User: A tyrosine ring stands among the many acidic side chains of this helical site on a DUF416 family protein from Chitinophaga. What does such a surface ask of a 64-residue minibinder?

Target: MQLTYTSFDKTITEDFKQLPSEKLLFFGTWCSQYLYSKYAKYLKEKDDVEGYAVLTDALSYLWTVVDNPSAIDESIVDSHIDNLHTIDIDDFELEETNDTGIMKVMECLESALVYIEEQNYEFIVACAYFPLDVVDIILTNDLGLDTNDPNKHIDHPISKEEFDTQFKMIEYLKKNEVTSSDKNIFR

Starting binder: MKNLTIEEKFEYYEKLLKKYPKVEIEFEFKDGSIQRIIIDKKNLKFLILEYKAKEKRLEKRKKK

Folding the sequences together gives this model.
């Protein structure tokens, strides 16, 4: 199949419609873990220790829910979402990969949390896009590739690696149960 | 953009994205919170989705 953002979107949308809720939440949390592991440290480097703890606590709660759906509490979910919105991003430079990476951690965590309340697979589709948004920033801002057509960059090794990893996880989820012990699988 | 309905704002963003591959926006929600994001053709739909979910959460809080 020819890989484009259109064919990617179509493929993951079809697959996510068929996956049960617990596996969708795993996928969103897995994306959040990846982004957190790469970028959350830069918030701490900005001396925002409280913001860093907010990211850590939201991710920890998501893994708790993955392992134990009975831990779902909408007031706790709302509290984590509200806390994410307290992180001060006024000084962030969107052309800086690390600043954008932190923002993508925040967005991915929120989308997975909102999924718990809404049970709409589209919030997990959003989670799938956030690592790719960071790939795009790396390719354009750090490596200087042209921004006109993201499909022209899809064959770049960094881009292919992320797409291939997501397809591999989706196929894995079709056949396997998962818990927080799998948080770094394929990453 | 304060004089535009939310639907008019999303139509405007769609038109901008026909000309520019990426656009940085500051998006204000009804509760006064502001989100700074880089939007593109592939992620605009998620901004719409997020807006609707946030409005639903704000409405639920008024009832409780």
């Amino acid at each position: 199949m020819q890989l484009t953002y259109t064919s990617f979107d179509k493929t993951i949308t079809e697959d996510f419609k068929q996956l049960p809720s617990e596996k969708l939440l795993f996928f969103g949390t897995w994306c959040s873990q990846y982004l957190y592991s790469k970028y959350a440290k830069y918030l701490k480097e900005k001396d925002d220790v409280e913001g860093y703890a907010v990211l850590t606590d939201a991710l920890s709660y998501l893994w708790t829910v993955v392992d134990n759906p009975s831990a779902i509490d909408e007031s706790i979910v709302d509290s984590h979402i509200d806390n994410l919105h307290t992180i001060d991003i006024d000084d962030f430079e969107l052309e800086e990969t690390n600043d954008t990476g932190i923002m993508k951690v925040m967005e991915c965590l929120e989308s997975a949390l909102v999924y718990i309340e809404e049970q709409n697979y589209e919030f997990i589709v959003a989670c799938a896009y956030f690592p790719l948004d960071v790939v795009d920033i790396i390719l354009t801002n750090d490596l200087g590739l042209d921004t006109n057509d993201p499909n022209k960059h899809i064959d770049h090794p960094i881009s292919k690696e992320e797409f291939d990893t997501q397809f591999k996880m989706i196929e894995y989820l079709k056949k396997n149960e998962v818990t927080s012990s799998d948080k770094n699988i394929f990453r | 953009m304060k004089n535009l309905t939310i639907e008019e704002k999303f139509e405007y963003y769609e038109k901008l994205l026909k000309k520019y591959p990426k656009v940085e926006i500051e998006f204000e929600f009804k509760d006064g919170s502001i989100q700074r994001i880089i939007i593109d053709k592939k992620n605009l739909k998620f901004l719409i989705l997020e807006y609707k979910a946030k409005e639903k959460r704000l409405e639920k809080r008024k009832k409780k």

Advisor: The binder meets it with a helix, two strands and nearby loops. All structures and binding effects here are computed, not measured. Each round edits the best design so far, the incumbent, and is judged against it.

User: If we make Ile38Thr, do we lose affinity?

Advisor: Yes, predicted affinity falls. Ile38, on the binder's second strand, rests against target Leu94, which threonine hardly reaches. A smaller, more polar side chain probably covers that leucine less well. The starting design remains the incumbent.

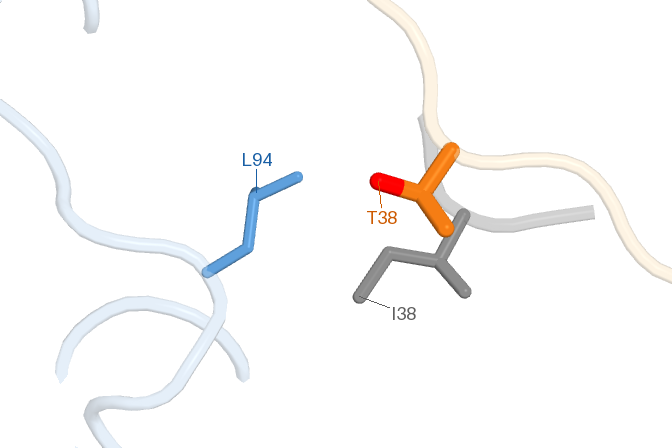
Ile38Thr beside target Leu94, with the old side chain in gray, the new one in orange and the target residue in blue. In every panel, a dashed line is a polar contact in that particular model; some don't hold up in repeat predictions, and the text doesn't count them.

User: What's the likely effect of Phe46Met?

Advisor: Likely a large loss in binding, so Phe46 stays. From the binder's second helix, its ring lies against target Val125, Ala126 and Tyr129. The methionine variant cannot be placed reliably, which suggests that a flexible chain is a poor substitute for a flat ring here.

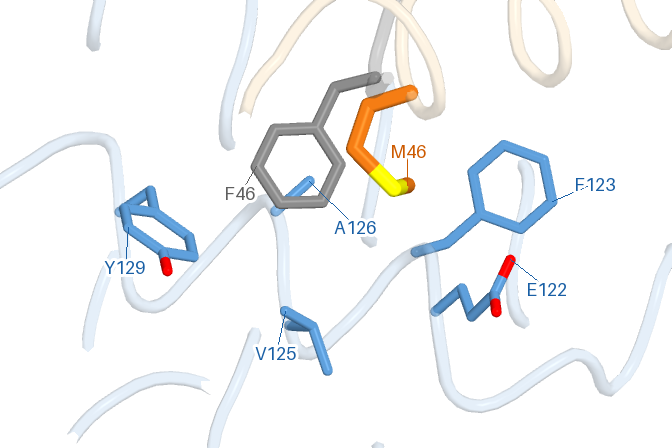
Phe46Met with target Val125, Ala126 and Tyr129.

User: Does Ile37Val reduce how well the binder holds onto the target?

Advisor: No, the predicted hold becomes firmer, and Val37 joins the incumbent. This second-strand position only grazes target Leu94 and Glu107 with either side chain, so the contacts don't explain the gain.

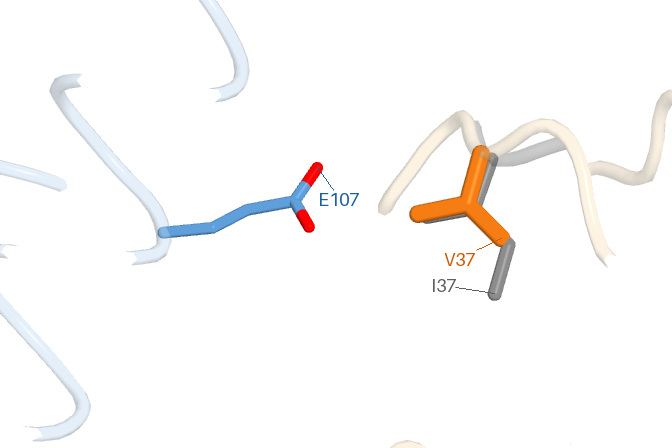
Ile37Val near target Glu107.

User: If we make Arg36Pro/Ala53Ser/Arg57Tyr, do we lose affinity?

Advisor: Yes, predicted affinity falls sharply, and none of the edits is kept. In the incumbent, strand residue Arg36 hydrogen-bonds to the target backbone at Ile89 and Phe92, while helix residues Ala53 and Arg57 touch target Phe123 and Ile81, respectively. The variant has no trustworthy bound arrangement. Proline can disrupt a strand, and losing arginines removes charge suited to an acidic site, but no single edit can be blamed.

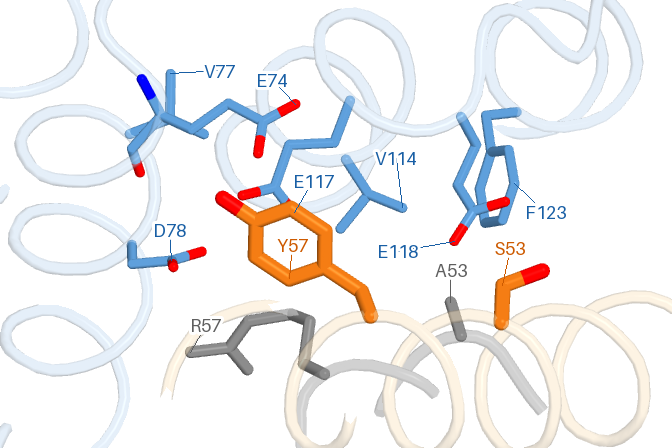
Arg57Tyr and Ala53Ser laid onto the earlier design's pose, with target Glu74, Asp78, Glu117 and Phe123.

User: What's the likely effect of Phe46His?

Advisor: Likely a loss in binding, so the incumbent stands. Histidine still meets target Val125, Ala126 and Tyr129. Elsewhere, binder Lys60 gains a salt bridge to target Glu74, and binder Glu50 sits near target Glu107 instead of Glu110. Histidine's flat ring may preserve the fit better than methionine does, while being too small or polar to match phenylalanine.

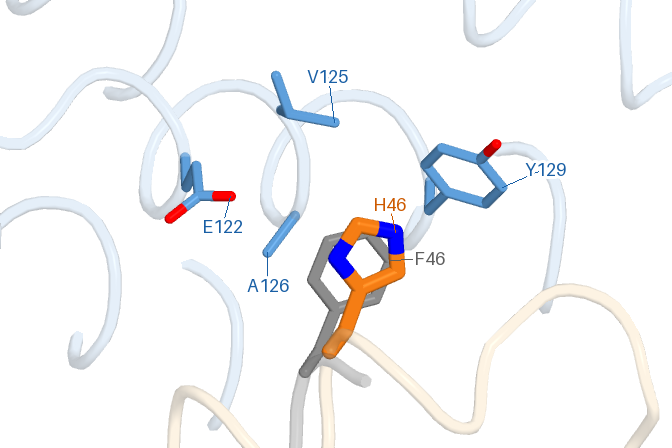
Phe46His with target Glu122, Val125, Ala126 and Tyr129.

User: Does Arg57Trp loosen the binder's hold?

Advisor: Yes, the predicted hold is greatly reduced, and Arg57 stays. The arginine lies against target Ile81, close to acidic Asp78 and Asp82, whereas the tryptophan variant finds no convincing placement. A bulky, neutral ring probably suits this spot less than a flexible, positive side chain.

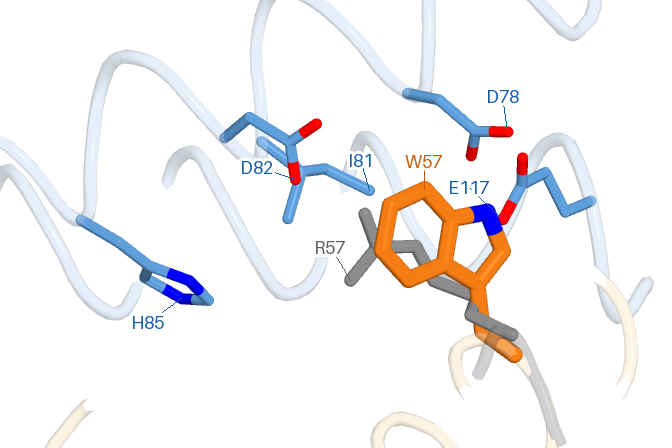
Arg57Trp laid onto the earlier design's pose, with target Asp78, Ile81 and Asp82.

User: If we make Lys42Leu, do we lose affinity?

Advisor: Yes, modelled affinity falls, so the edit is dropped. From a binder loop, Lys42 touches target Tyr5, Tyr129 and Pro150 and forms a salt bridge with Asp133. Leucine keeps only Tyr5 and Pro150, although binder Lys60 gains a bridge to target Glu74. Lysine seems to do double duty, packing with its carbon chain and pairing with its charged tip.

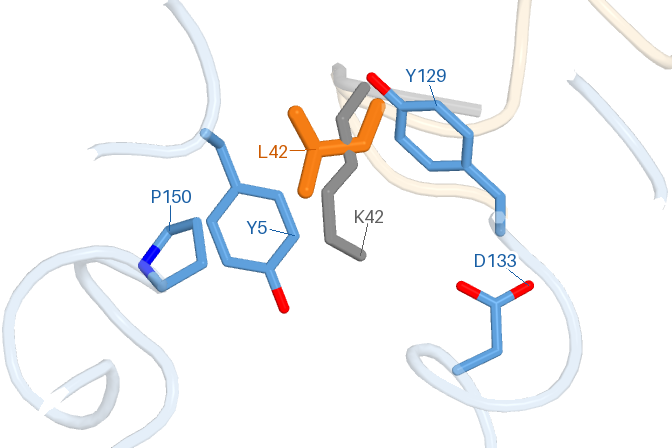
Lys42Leu with target Tyr5, Tyr129, Asp133 and Pro150.

User: What's the likely effect of Lys54Arg?

Advisor: Likely a gain in binding, and Arg54 is carried forward with Val37. On the binder's second helix, lysine only brushes target His85. Arginine lies against that histidine, hydrogen-bonds to it and forms a salt bridge with target Glu110. Binder Lys60 also pairs with target Glu74. Arginine's longer reach and broad, flat tip plausibly let it engage the ring and the acid together.

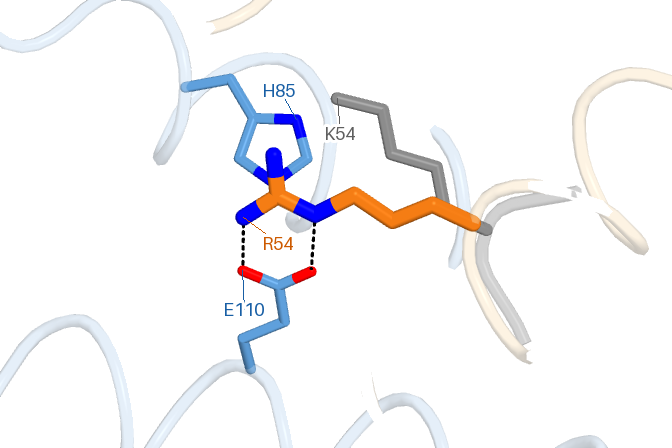
Lys54Arg with target His85 and Glu110.

User: Does Ile38Val/Arg54Ala/Arg57Val weaken the hold on the target?

Advisor: Yes, the predicted hold is much weaker, and the incumbent stands. The edits shorten Ile38 at target Leu94, Arg54 at target His85 and Glu110, and Arg57, which now bridges to target Asp78 and Asp82 while touching Ile81. No dependable pose emerges. Lost reach and charge are plausible causes, but their shares cannot be separated.

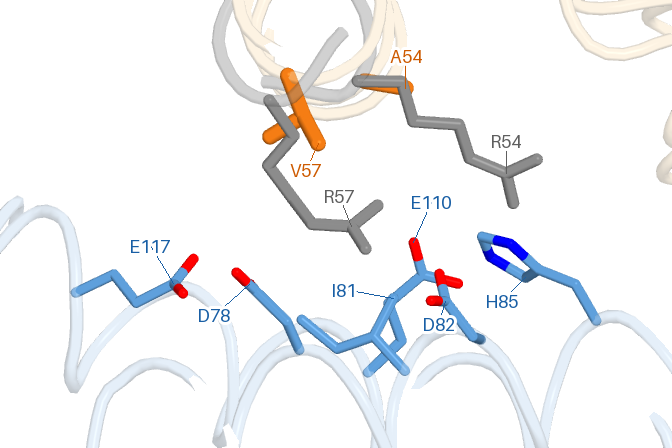
Arg57Val and Arg54Ala laid onto the earlier design's pose, with target Asp78, Ile81, Asp82, His85 and Glu110.

User: If we make Glu24Met/Arg36Leu/Phe46Asn, do we lose affinity?

Advisor: Yes, computed affinity falls steeply, and all three are discarded. Glu24, on the binder's first strand, rests on target Leu94, while methionine merely skims Phe92. Binder Leu36 still touches target Ile89 but cannot make arginine's hydrogen bonds to the backbone. Binder Asn46 keeps target Ala126 and loses Val125 and Tyr129. Each edit gives something up, so any could contribute.

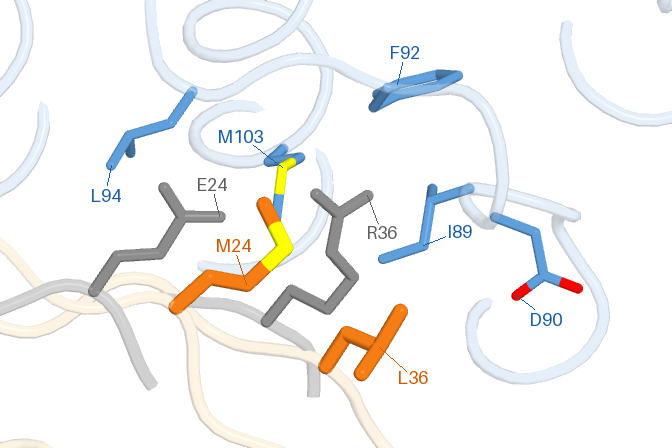
Arg36Leu and Glu24Met with target Ile89, Phe92 and Leu94.

User: What's the likely effect of Lys22Arg/Gln35Thr/Arg36Lys?

Advisor: Likely a gain in binding, and all three enter the incumbent. In a binder loop, Arg22 keeps the hydrogen bond to target Thr140 and trades a salt bridge with Asp136 for a hydrogen bond to Asn141. Binder Lys42 picks up Asp136. Strand position 35 shifts its faint contact from target Glu107 to Ile89 and Met103.

Binder Lys36 retains the bonds to the target backbone at Ile89 and Phe92, adds Asp90, and lies against Leu94 as well as Ile89. Its compact amino group may fit well among that loop's carbonyls, though the gain belongs to the set.

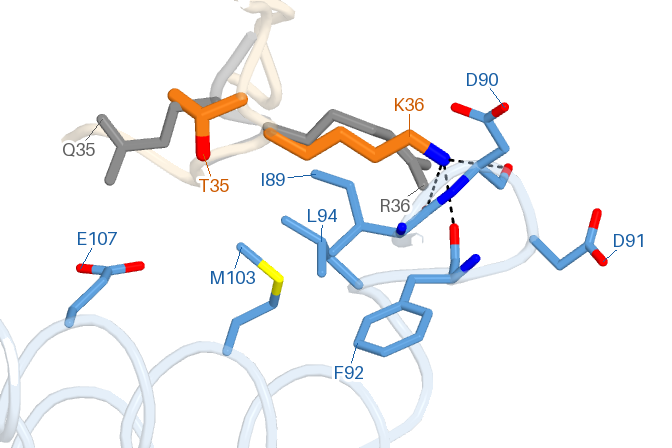
Arg36Lys and Gln35Thr with target Ile89, Asp90, Phe92, Leu94, Met103 and Glu107.

User: Does Arg22Ser/Glu50Lys/Arg61His reduce how well the binder holds on?

Advisor: Yes, the modelled hold is greatly reduced, so nothing is kept. Ser22 loses the bonds to target Thr140 and Asn141, and His61, on the second helix, loses the salt bridge to target Asp82. Binder Pro21 lets go of target Thr147, and binder Lys36 of target Ile89.

On the same helix, Lys50 replaces an acid uncomfortably near target Glu110, touching it and pairing with Glu107, while binder Lys60 gains a bridge to target Asp78. The losses apparently outweigh these pairings, but the effect of Glu50Lys alone is unknown.

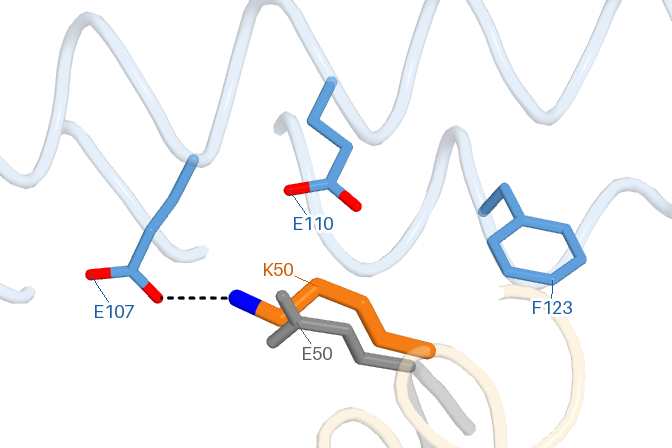
Glu50Lys with target Glu107, Glu110 and Phe123.

User: If we make Phe46Leu, do we lose affinity?

Advisor: Yes, predicted affinity falls a long way, and Phe46 stays. Leucine touches target Ala126, Tyr129 and now Phe130 but misses Val125, and binder Lys42 loses target Pro150. Since histidine costs less than leucine or methionine, ring shape appears to matter more than hydrophobicity alone.

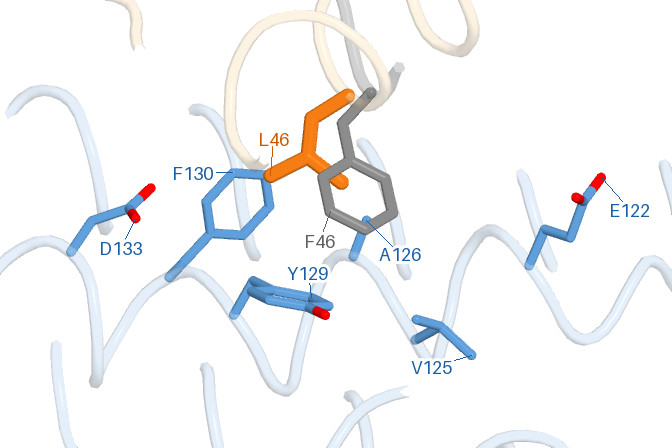
Phe46Leu with target Val125, Ala126, Tyr129 and Phe130.

User: What's the likely effect of Glu50Leu?

Advisor: Likely no real change, so the incumbent keeps Glu50. Leucine removes the like-charge encounter with target Glu110 and nestles against Glu110, Ser111, Phe123 and Phe130. Binder Lys36 gains packing with target Phe92, and binder Asn43 a hydrogen bond to target Asp133. However, binder Arg54 loses its hydrogen bond and salt bridge, and binder Lys42 leaves target Tyr129. The gains and losses may cancel.

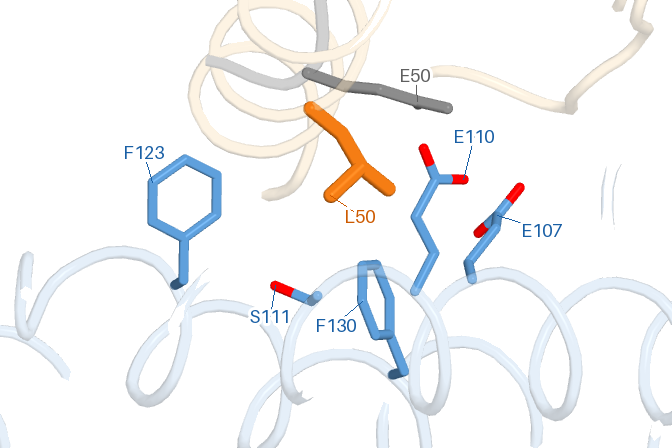
Glu50Leu with target Glu110, Ser111, Phe123 and Phe130.

User: Does Lys56Arg loosen the hold?

Advisor: No, the predicted hold is essentially unaffected, and Lys56 stays. Either side chain reaches from the binder's second helix to form a salt bridge with target Glu118, so arginine seems to add nothing here.

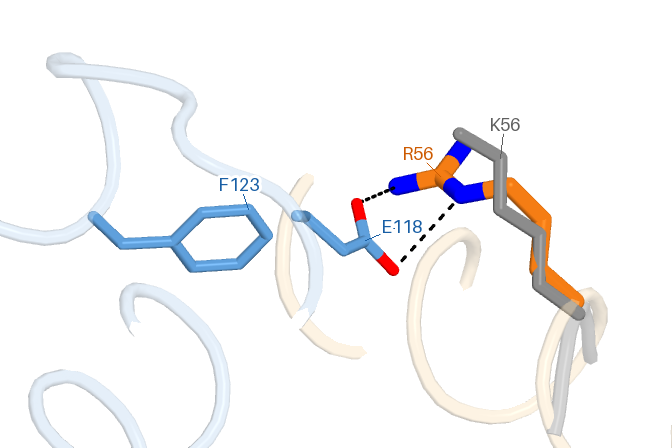
Lys56Arg with target Glu118 and Phe123.

User: Which design comes out best, and what does this target want?

Advisor: The best carries Lys22Arg/Gln35Thr/Arg36Lys/Ile37Val/Lys54Arg. It is predicted to bind far better than the start, with a confidently modelled interface.

Final binder: MKNLTIEEKFEYYEKLLKKYPRVEIEFEFKDGSITKVIIDKKNLKFLILEYKAREKRLEKRKKK

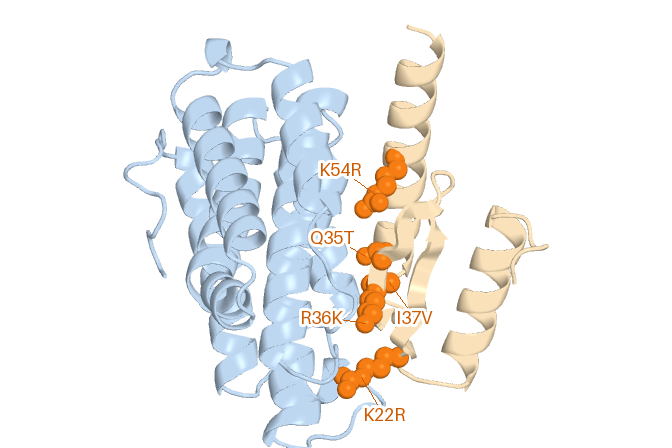
The whole final complex, with the target pale blue, the binder pale orange and side chains that differ from the start as orange spheres.

The predictions favor hydrophobic anchors surrounded by long, positive side chains. Binder position 46 prefers phenylalanine against target Val125, Ala126 and Tyr129, and position 38 prefers isoleucine against target Leu94. Binder Lys42, Arg54 and Arg57 each combine packing with a salt bridge, to target Asp133, Glu110 and Asp78, respectively.

Hydrogen-bond donors at binder positions 22 and 36 also look useful, although Arg22, Thr35 and Lys36 are supported only as a group. Val37 is favored for no evident reason, while position 56 accepts lysine or arginine and position 50 accepts glutamate or leucine.

The predictions argue against losing the ring or adding polarity at 46, threonine at 38, leucine in place of the charge at 42, and a bulky neutral ring at 57.